# Side-chain replacements in a minibinder for Abh

Abh is a transition state regulator from the Bacillaceae, the family that includes *Bacillus subtilis*. The site addressed here combines a helix rich in leucines and charged residues with neighboring strands and loops.

Target sequence: MNKSNYLRKVDELGRIVIPKEIRKRFNILERDQLEIKVSNKKIIIEKYEFPISACMITNQESKENLTLADGKIILSKLGAEILRNELEVLLSSKK

Starting 90-residue minibinder: GPPDEHVLVIPLPNLNLIILVIFRDGRMYVAAEPIPRAGDEDEEELEEARRLMEEAARIMDRFAREHPDLFREGLLHLIDLVDRALEEAQ

Predicted starting complex, target first:
Amino acid sequence: MNKSNYLRKVDELGRIVIPKEIRKRFNILERDQLEIKVSNKKIIIEKYEFPISACMITNQESKENLTLADGKIILSKLGAEILRNELEVLLSSKK
Amino acid sequence: GPPDEHVLVIPLPNLNLIILVIFRDGRMYVAAEPIPRAGDEDEEELEEARRLMEEAARIMDRFAREHPDLFREGLLHLIDLVDRALEEAQ
């Protein structure tokens, strides 16, 4: 079960070892970036991850999503086809 | 607004999206804003989103009457942006 007392010493260079069980739980690998924050007398360590862009219409996250308008619009291929059709309807409905 | 600056507001309620096309200095700039969907927000936020979409539609209709050439140009520009992105994905 959960052990709440992982004790580690800070060494002479200010380094601390993150226990292997914690690294496995949070999928922390060698050379991963960690963000260190201070809150309420606590040191908080979070895995630093870049957000994966999500399609604005379908909410699907994919590396294959399209970026348009200097990143202002992020769409899957399906989302782009839906948007295109809606714009065509607007164009014809207003003459 | 300043002379020669115009903002085309394009509400897309079936897509929960609002797109802005800003005409400034002979150029077009695009912004996009996703709007809350049912099931993700409380009822008050969803009702406000519906009112926003209705007002945006009235603004768009006025723009189309007052600036029909810019309205068409803005929509064609957006379609072109989408078409270019789809071609690059091929």

In the starting model, the binder's second helix lies along the target helix running from Lys77 to Leu91. The binder's strands and a loop meet the target's Met56, Ile57, Ala69, Ile73 and Leu83.

Nothing here is measured: all structures and effects on binding come from a prediction model and its assessment of the interface. At each step, a script makes one or two replacements in the parent sequence, the best design so far. They are carried forward only if the result is superior.

## Step 1: L86E

L86E is computed to be strongly unfavorable. In the binder's second helix, Leu86 packs against the target's Lys77, Ala80 and Glu81. Glutamate forms a salt bridge with target Arg84, but also brings its negative charge close to Glu81. The pose shifts, and binder Leu15 and Ala32 lose contacts. Lost nonpolar packing and charge repulsion probably outweigh the new ion pair.

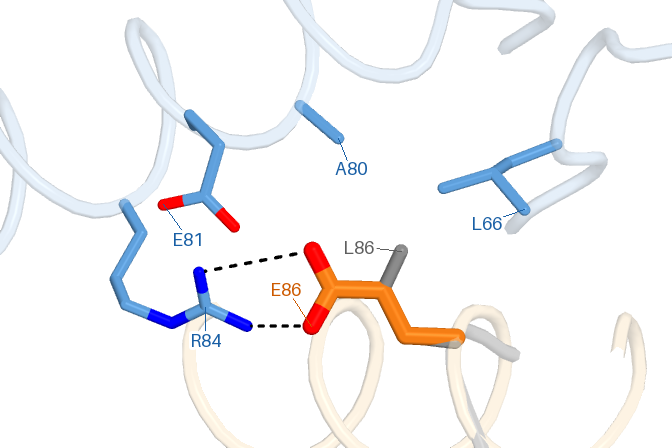
L86E near target Leu66, Ala80, Glu81 and Arg84, with the old binder overlaid on the new pose, the old side chain gray, the new one orange and target residues blue. Throughout, dashed lines are the polar contacts of just the one model drawn; the description keeps to bonds found in a majority of the models.

## Step 2: M28K/L76N

M28K/L76N is superior by the score and becomes the parent sequence. Binder position 28, on the third strand, has no consistent target contact as methionine or lysine. In the second helix, Leu76 packs against target Leu91, which Asn76 only grazes. Both replacements make the binder more polar, but the contacts do not explain the gain, and neither can take the credit alone.

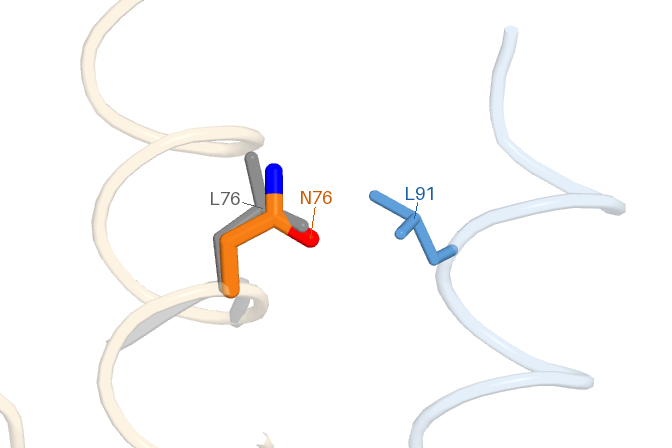
L76N beside target Leu91.

## Step 3: F71N

F71N leaves the score essentially unchanged, so the parent sequence stays. The ring of Phe71, in the binder's second helix, rests against target Lys94, while the smaller asparagine hardly reaches it. Binder Met60 also loses contact with target Leu90. Aromatic packing at this edge of the site appears dispensable.

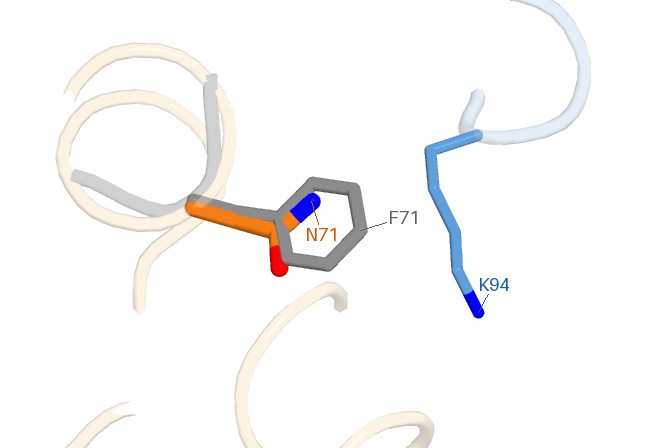
F71N beside target Lys94.

## Step 4: I10V

I10V is computed to be unfavorable. Ile10, on the binder's first strand, just brushes target Leu90, and valine makes similarly faint contacts with Leu87 and Leu90. Binder Leu86 even gains a contact with target Leu66. The interface offers no clear explanation, though the missing carbon might loosen the binder's own packing.

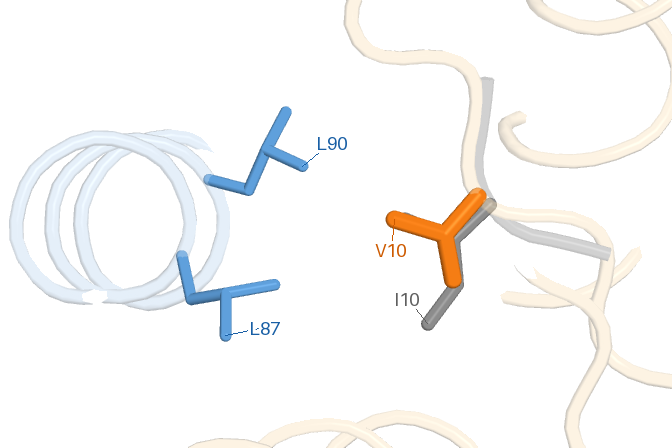
L87 and L90 of the target around the binder's I10V replacement.

## Step 5: D83Q

With D83Q, the score is about level with that of the parent sequence. Asp83, in the binder's second helix, forms a salt bridge with target Arg84. Glutamine substitutes a neutral hydrogen bond, and binder Ile79 stops packing against that arginine. A polar partner seems to serve here about as well as a charged one.

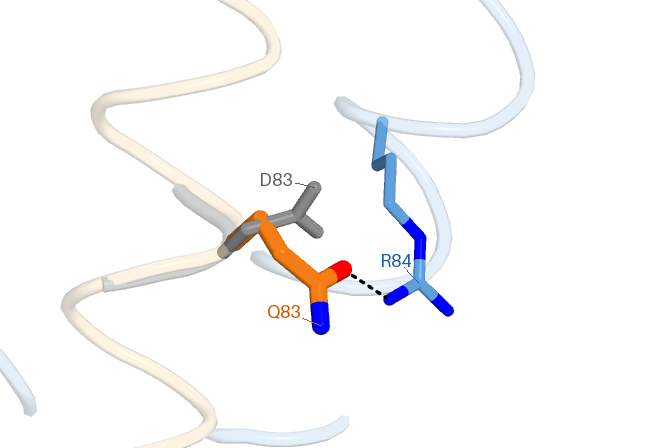
D83Q beside target Arg84.

## Step 6: V30P/L75R

V30P/L75R is computed to be neutral and is not kept. On the binder's third strand, Val30 contacts target Ala69 and Ile73, whereas proline retains only Ala69. In the second helix, Leu75 packs against target Leu90 and Leu91. Arginine keeps the Leu91 contact, forms a salt bridge with Glu88 and hydrogen-bonds to the backbone of Leu87 and Glu88. Its long chain can supply both packing and polar contacts, although gains and losses across the pair may cancel.

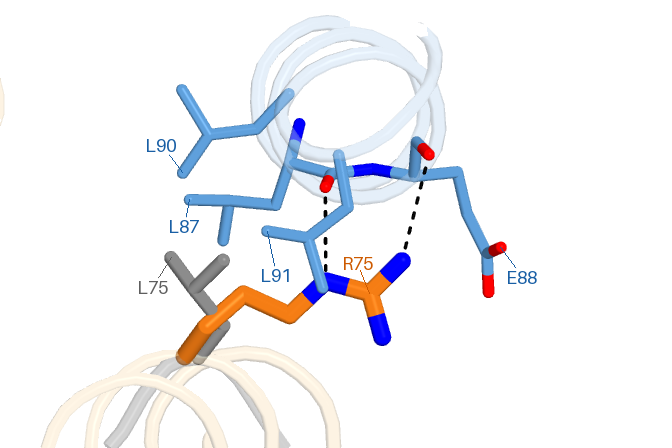
L75R with target Leu87, Glu88, Leu90 and Leu91.

## Step 7: D61E/R72Y

The score barely moves for D61E/R72Y. Glutamate at position 61, in the binder's first helix, preserves the aspartate's salt bridge with target Lys94. In the second helix, Tyr72 packs against target Leu91 as arginine does, adding contact with Lys95 and hydrogen bonds to the backbone of Lys94 and Lys95. These residues end the target chain, where flexibility may limit the value of extra contacts.

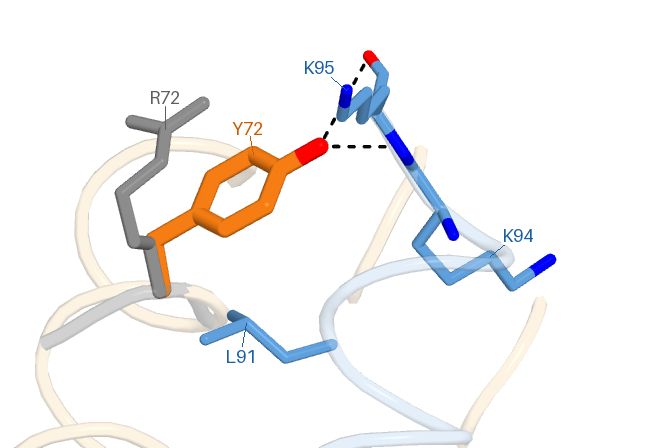
R72Y with target Leu91, Lys94 and Lys95.

## Step 8: A85F/L86A

A85F/L86A is far inferior by the score. In the binder's second helix, Ala85 sits against target Leu66 and Leu68. Phenylalanine gives up Leu68 and instead meets Glu64, Asn65, Leu66 and Ala80. Next door, shortening Leu86 to alanine leaves that position without a stable target contact. A large ring apparently cannot make up for the missing leucine, and it may also fit poorly itself.

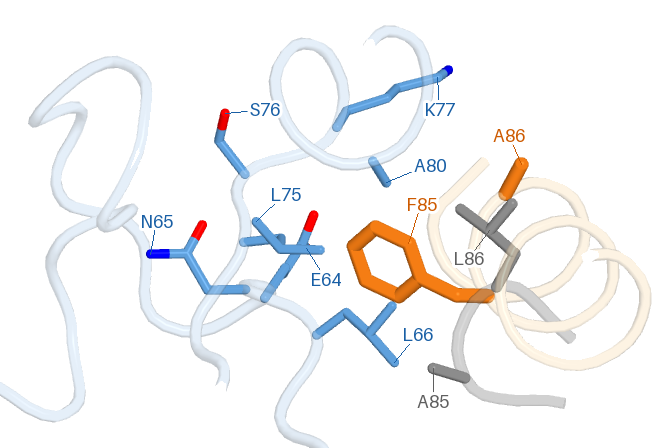
A85F/L86A among target residues including Glu64, Asn65, Leu66, Lys77 and Ala80.

## Step 9: I79W/L86Y

I79W/L86Y is computed to be highly unfavorable. Ile79, midway along the binder's second helix, packs against target Arg84, Leu87 and Glu88. Tryptophan keeps the first two and hydrogen-bonds to Glu88. Tyr86 hydrogen-bonds to target Glu81 and reaches Arg84, but loses the leucine's contact with Ala80. Binder Met60 and Arg72 also lose their packing on the target helix. One or both rings may be too bulky for the helices to sit closely.

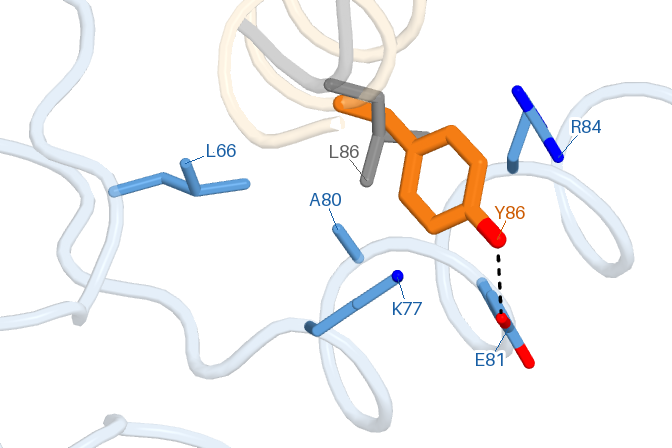
L86Y with target Leu66, Lys77, Ala80, Glu81 and Arg84.

## Step 10: L75V/L86N

The pair L75V/L86N is much inferior by the score. Binder Val75 keeps contact with target Leu91 and trades Leu90 for Leu87. Asn86 gives up the leucine's packing against target Lys77, Ala80 and Glu81, and merely skims Leu66. Given step 1, a polar residue at 86 is a plausible cause, though the valine may contribute.

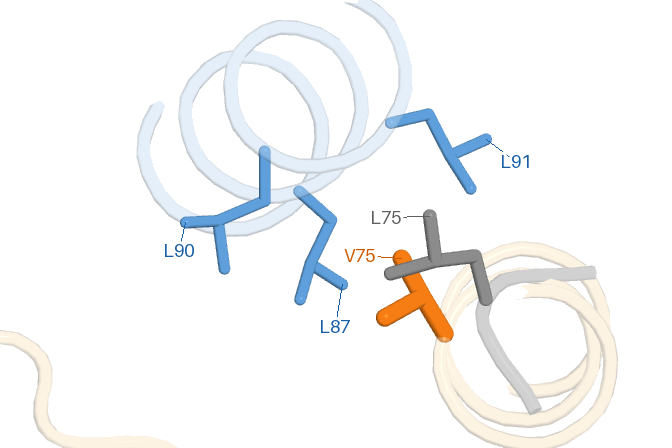
L75V with target Leu87, Leu90 and Leu91.

## Step 11: V30L

On its own, V30L is computed to be unfavorable. The longer side chain on the binder's third strand keeps target Ala69 but loses Ile73, and binder Ala85 loses target Leu68. Proline also gives up Ile73 in step 6 without a net penalty, so that loss is an incomplete explanation. Leucine's extra bulk may disturb the neighboring fit.

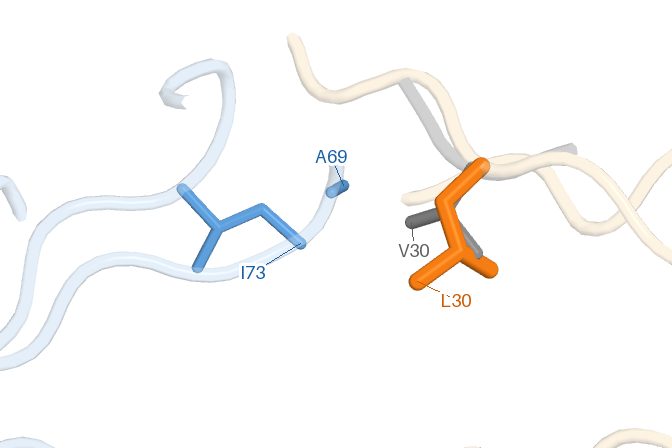
V30L with target Ala69 and Ile73.

## Step 12: L81I/V82F

L81I/V82F proves far inferior by the score. In the binder's second helix, Ile81 packs against target Leu68, which Leu81 scarcely meets. Val82 occupies a pocket formed by target Leu68, Ala80, Leu83 and Arg84. Phenylalanine reaches farther, to target Leu75 and Leu87, but loses Ala80, while binder Ala85 loses Leu68. The ring may overfill the pocket, although this pair does not isolate its effect.

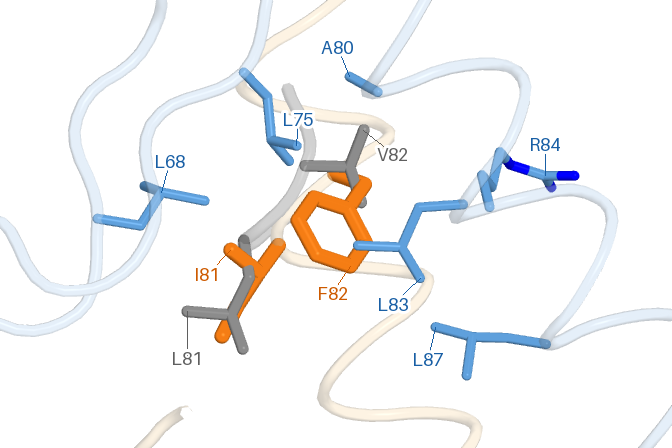
L81I/V82F with target Leu68, Leu75, Ala80, Leu83, Arg84 and Leu87.

## Step 13: A32D/R72K

A32D/R72K is computed to be very unfavorable. Ala32, on the binder's third strand, packs against target Ile73, while aspartate contacts Met56 instead. Binder Lys72 preserves both the arginine's charge and its contact with target Leu91. The aspartate is therefore the likelier cause, since a carboxylate is costly to shield from water against a nonpolar surface.

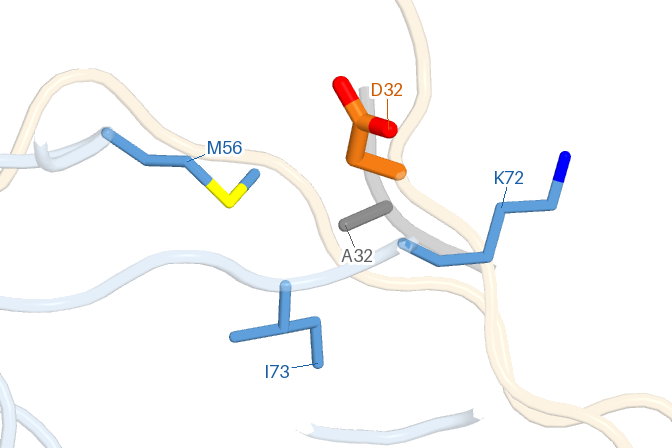
A32D with target Met56, Lys72 and Ile73.

## Step 14: I79V/A85L

By the score, I79V/A85L is markedly inferior. Binder Val79 still packs against target Arg84 and Leu87 but no longer reaches Glu88. Leu85 meets the same target residues as alanine, Leu66 and Leu68, with much more volume. Binder Arg72 loses target Leu91, and contacts gained elsewhere do not compensate. Thinner packing at 79, crowding at 85, or both could be responsible.

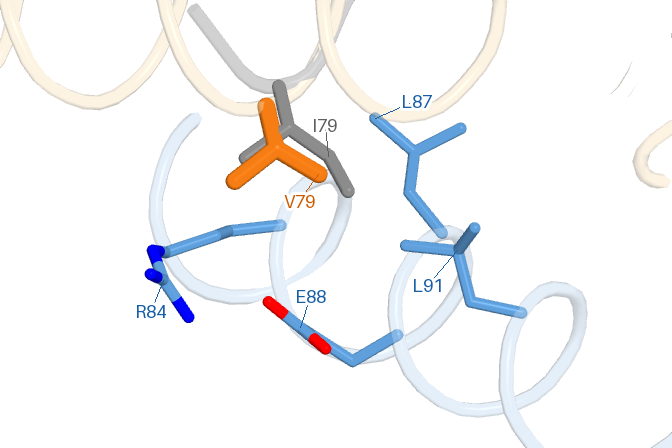
I79V with target Arg84, Leu87, Glu88 and Leu91.

## Step 15: A31V/L86I

A31V/L86I is computed to be unfavorable. On the binder's third strand, Ala31 lightly touches target Lys72, and valine has no lasting target contact. Binder Ile86 keeps target Ala80 but loses Lys77 and Glu81. Isoleucine is as large and nonpolar as leucine but branches closer to the backbone, so shape may matter here too. The effect of Val31 cannot be separated out.

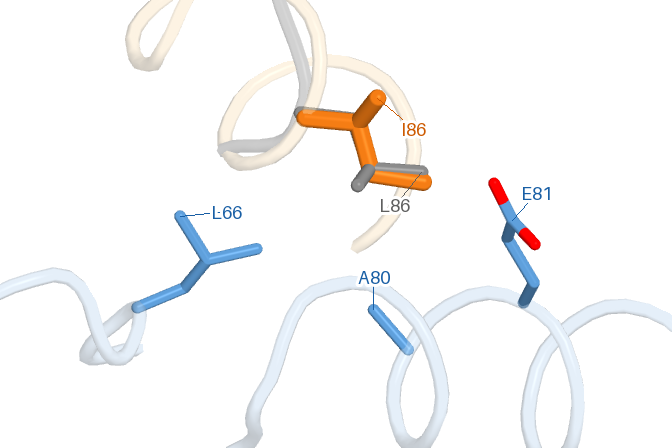
L86I near target Leu66, Ala80 and Glu81, with the old binder overlaid on the new pose.

## Step 16: L81Y

L81Y comes out inferior by the score. Where binder Leu81 only brushes target Leu68, tyrosine packs against it and hydrogen-bonds to the backbone of Ala69. However, binder Val30 loses target Ala69, binder Val82 loses target Arg84, and binder Leu15 loses target Ile82. Despite some new strand contacts, the ring seems to gain its foothold at the expense of established packing.

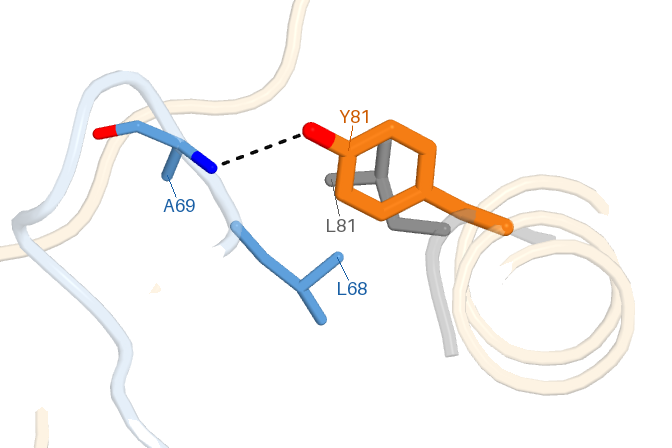
L81Y with target Leu68 and Ala69.

## Step 17: V82I

V82I is computed to be favorable, and this design becomes the parent sequence. Binder Ile82 contacts the same target residues as valine: Leu68, Ala80, Leu83 and Arg84. Nearby, binder Leu86 trades target Glu81 for Leu66, while binder Ala32 loses target Ile73. One extra carbon probably fills the pocket more snugly, without the bulk of the phenylalanine in step 12.

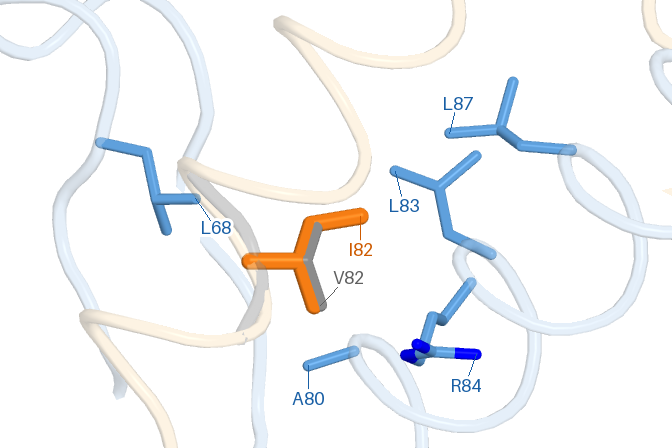
V82I with target Leu68, Ala80, Leu83, Arg84 and Leu87.

## Step 18: M53A/H77Y

M53A/H77Y makes no real difference to the score and is set aside. Position 53 lies in the binder's first helix and position 77 in its second. Neither holds a contact with the target before or after replacement, which fits the neutral outcome.

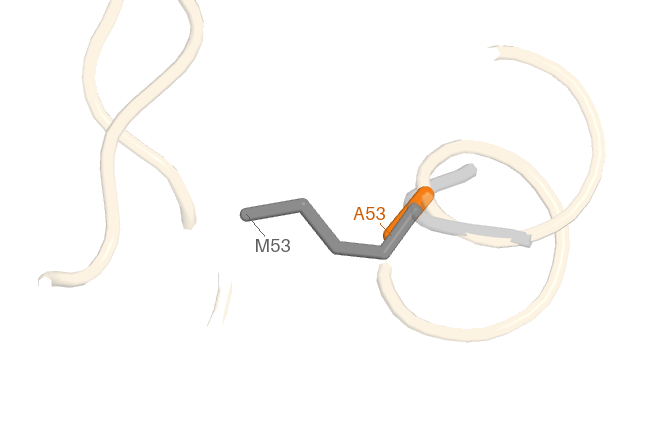
M53A, with no target residue near enough to be drawn.

## Step 19: I35L/F71Y

I35L/F71Y is computed to be about equivalent to the parent sequence, which is retained. Binder position 35 lies in a loop and has no regular target contact with either residue. Tyr71 gives up the phenylalanine's packing against target Lys94 and just grazes Leu90. Binder Asp61 loses its salt bridge with Lys94, while binder Pro34 gains contact with target Met56. As in step 3, contacts with Lys94 seem to count for little.

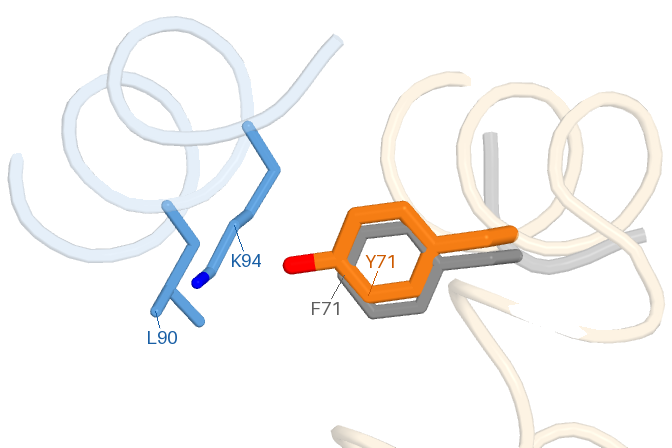
F71Y with target Leu90 and Lys94.

## The final design

The best design carries M28K/L76N/V82I. It is far superior to the starting design by the score, and its interface is predicted with confidence.

Final sequence: GPPDEHVLVIPLPNLNLIILVIFRDGRKYVAAEPIPRAGDEDEEELEEARRLMEEAARIMDRFAREHPDLFREGLNHLIDLIDRALEEAQ

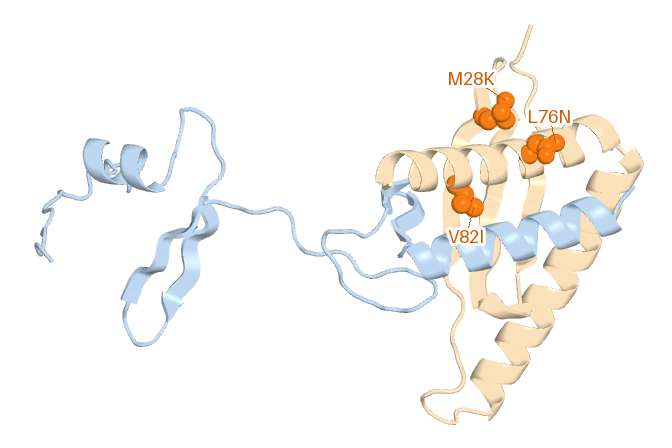
The final complex, with the target pale blue, the binder pale orange and side chains that differ from the start shown as orange spheres.

## What this target wants from a binder

The predictions favor closely fitted aliphatic side chains along the binder's second helix. Position 82 does best as isoleucine, in the pocket of target Leu68, Ala80, Leu83 and Arg84. Position 86 favors leucine, against target Leu66, Lys77 and Ala80. Every design that replaces it is inferior, though only glutamate is tested alone. Paired replacements also suggest keeping Ile79 against target Leu87 and a small Ala85 against Leu66 and Leu68.

On the binder's strands, the predictions favor retaining Ile10, a compact Val30 against target Ala69 and Ile73, and probably a small, uncharged Ala32 near target Met56. Binder Leu15 and Ile19 add nonpolar contacts with target Leu83, but their importance is untested.

The edges are more permissive. Binder position 83 accepts aspartate or glutamine opposite target Arg84, and positions 61, 71 and 72 tolerate variation near the end of the target chain. The polar pair Lys28 and Asn76 is favored for reasons the contacts do not reveal.

The predictions argue against a negative charge at binder position 86 and extra bulk at 30 or 81. Less certainly, they also disfavor a charge at 32 and aromatic rings at 79, 82, 85 or 86. New hydrogen bonds and salt bridges bring no computed gain in these steps, so preserving the nonpolar fit comes first.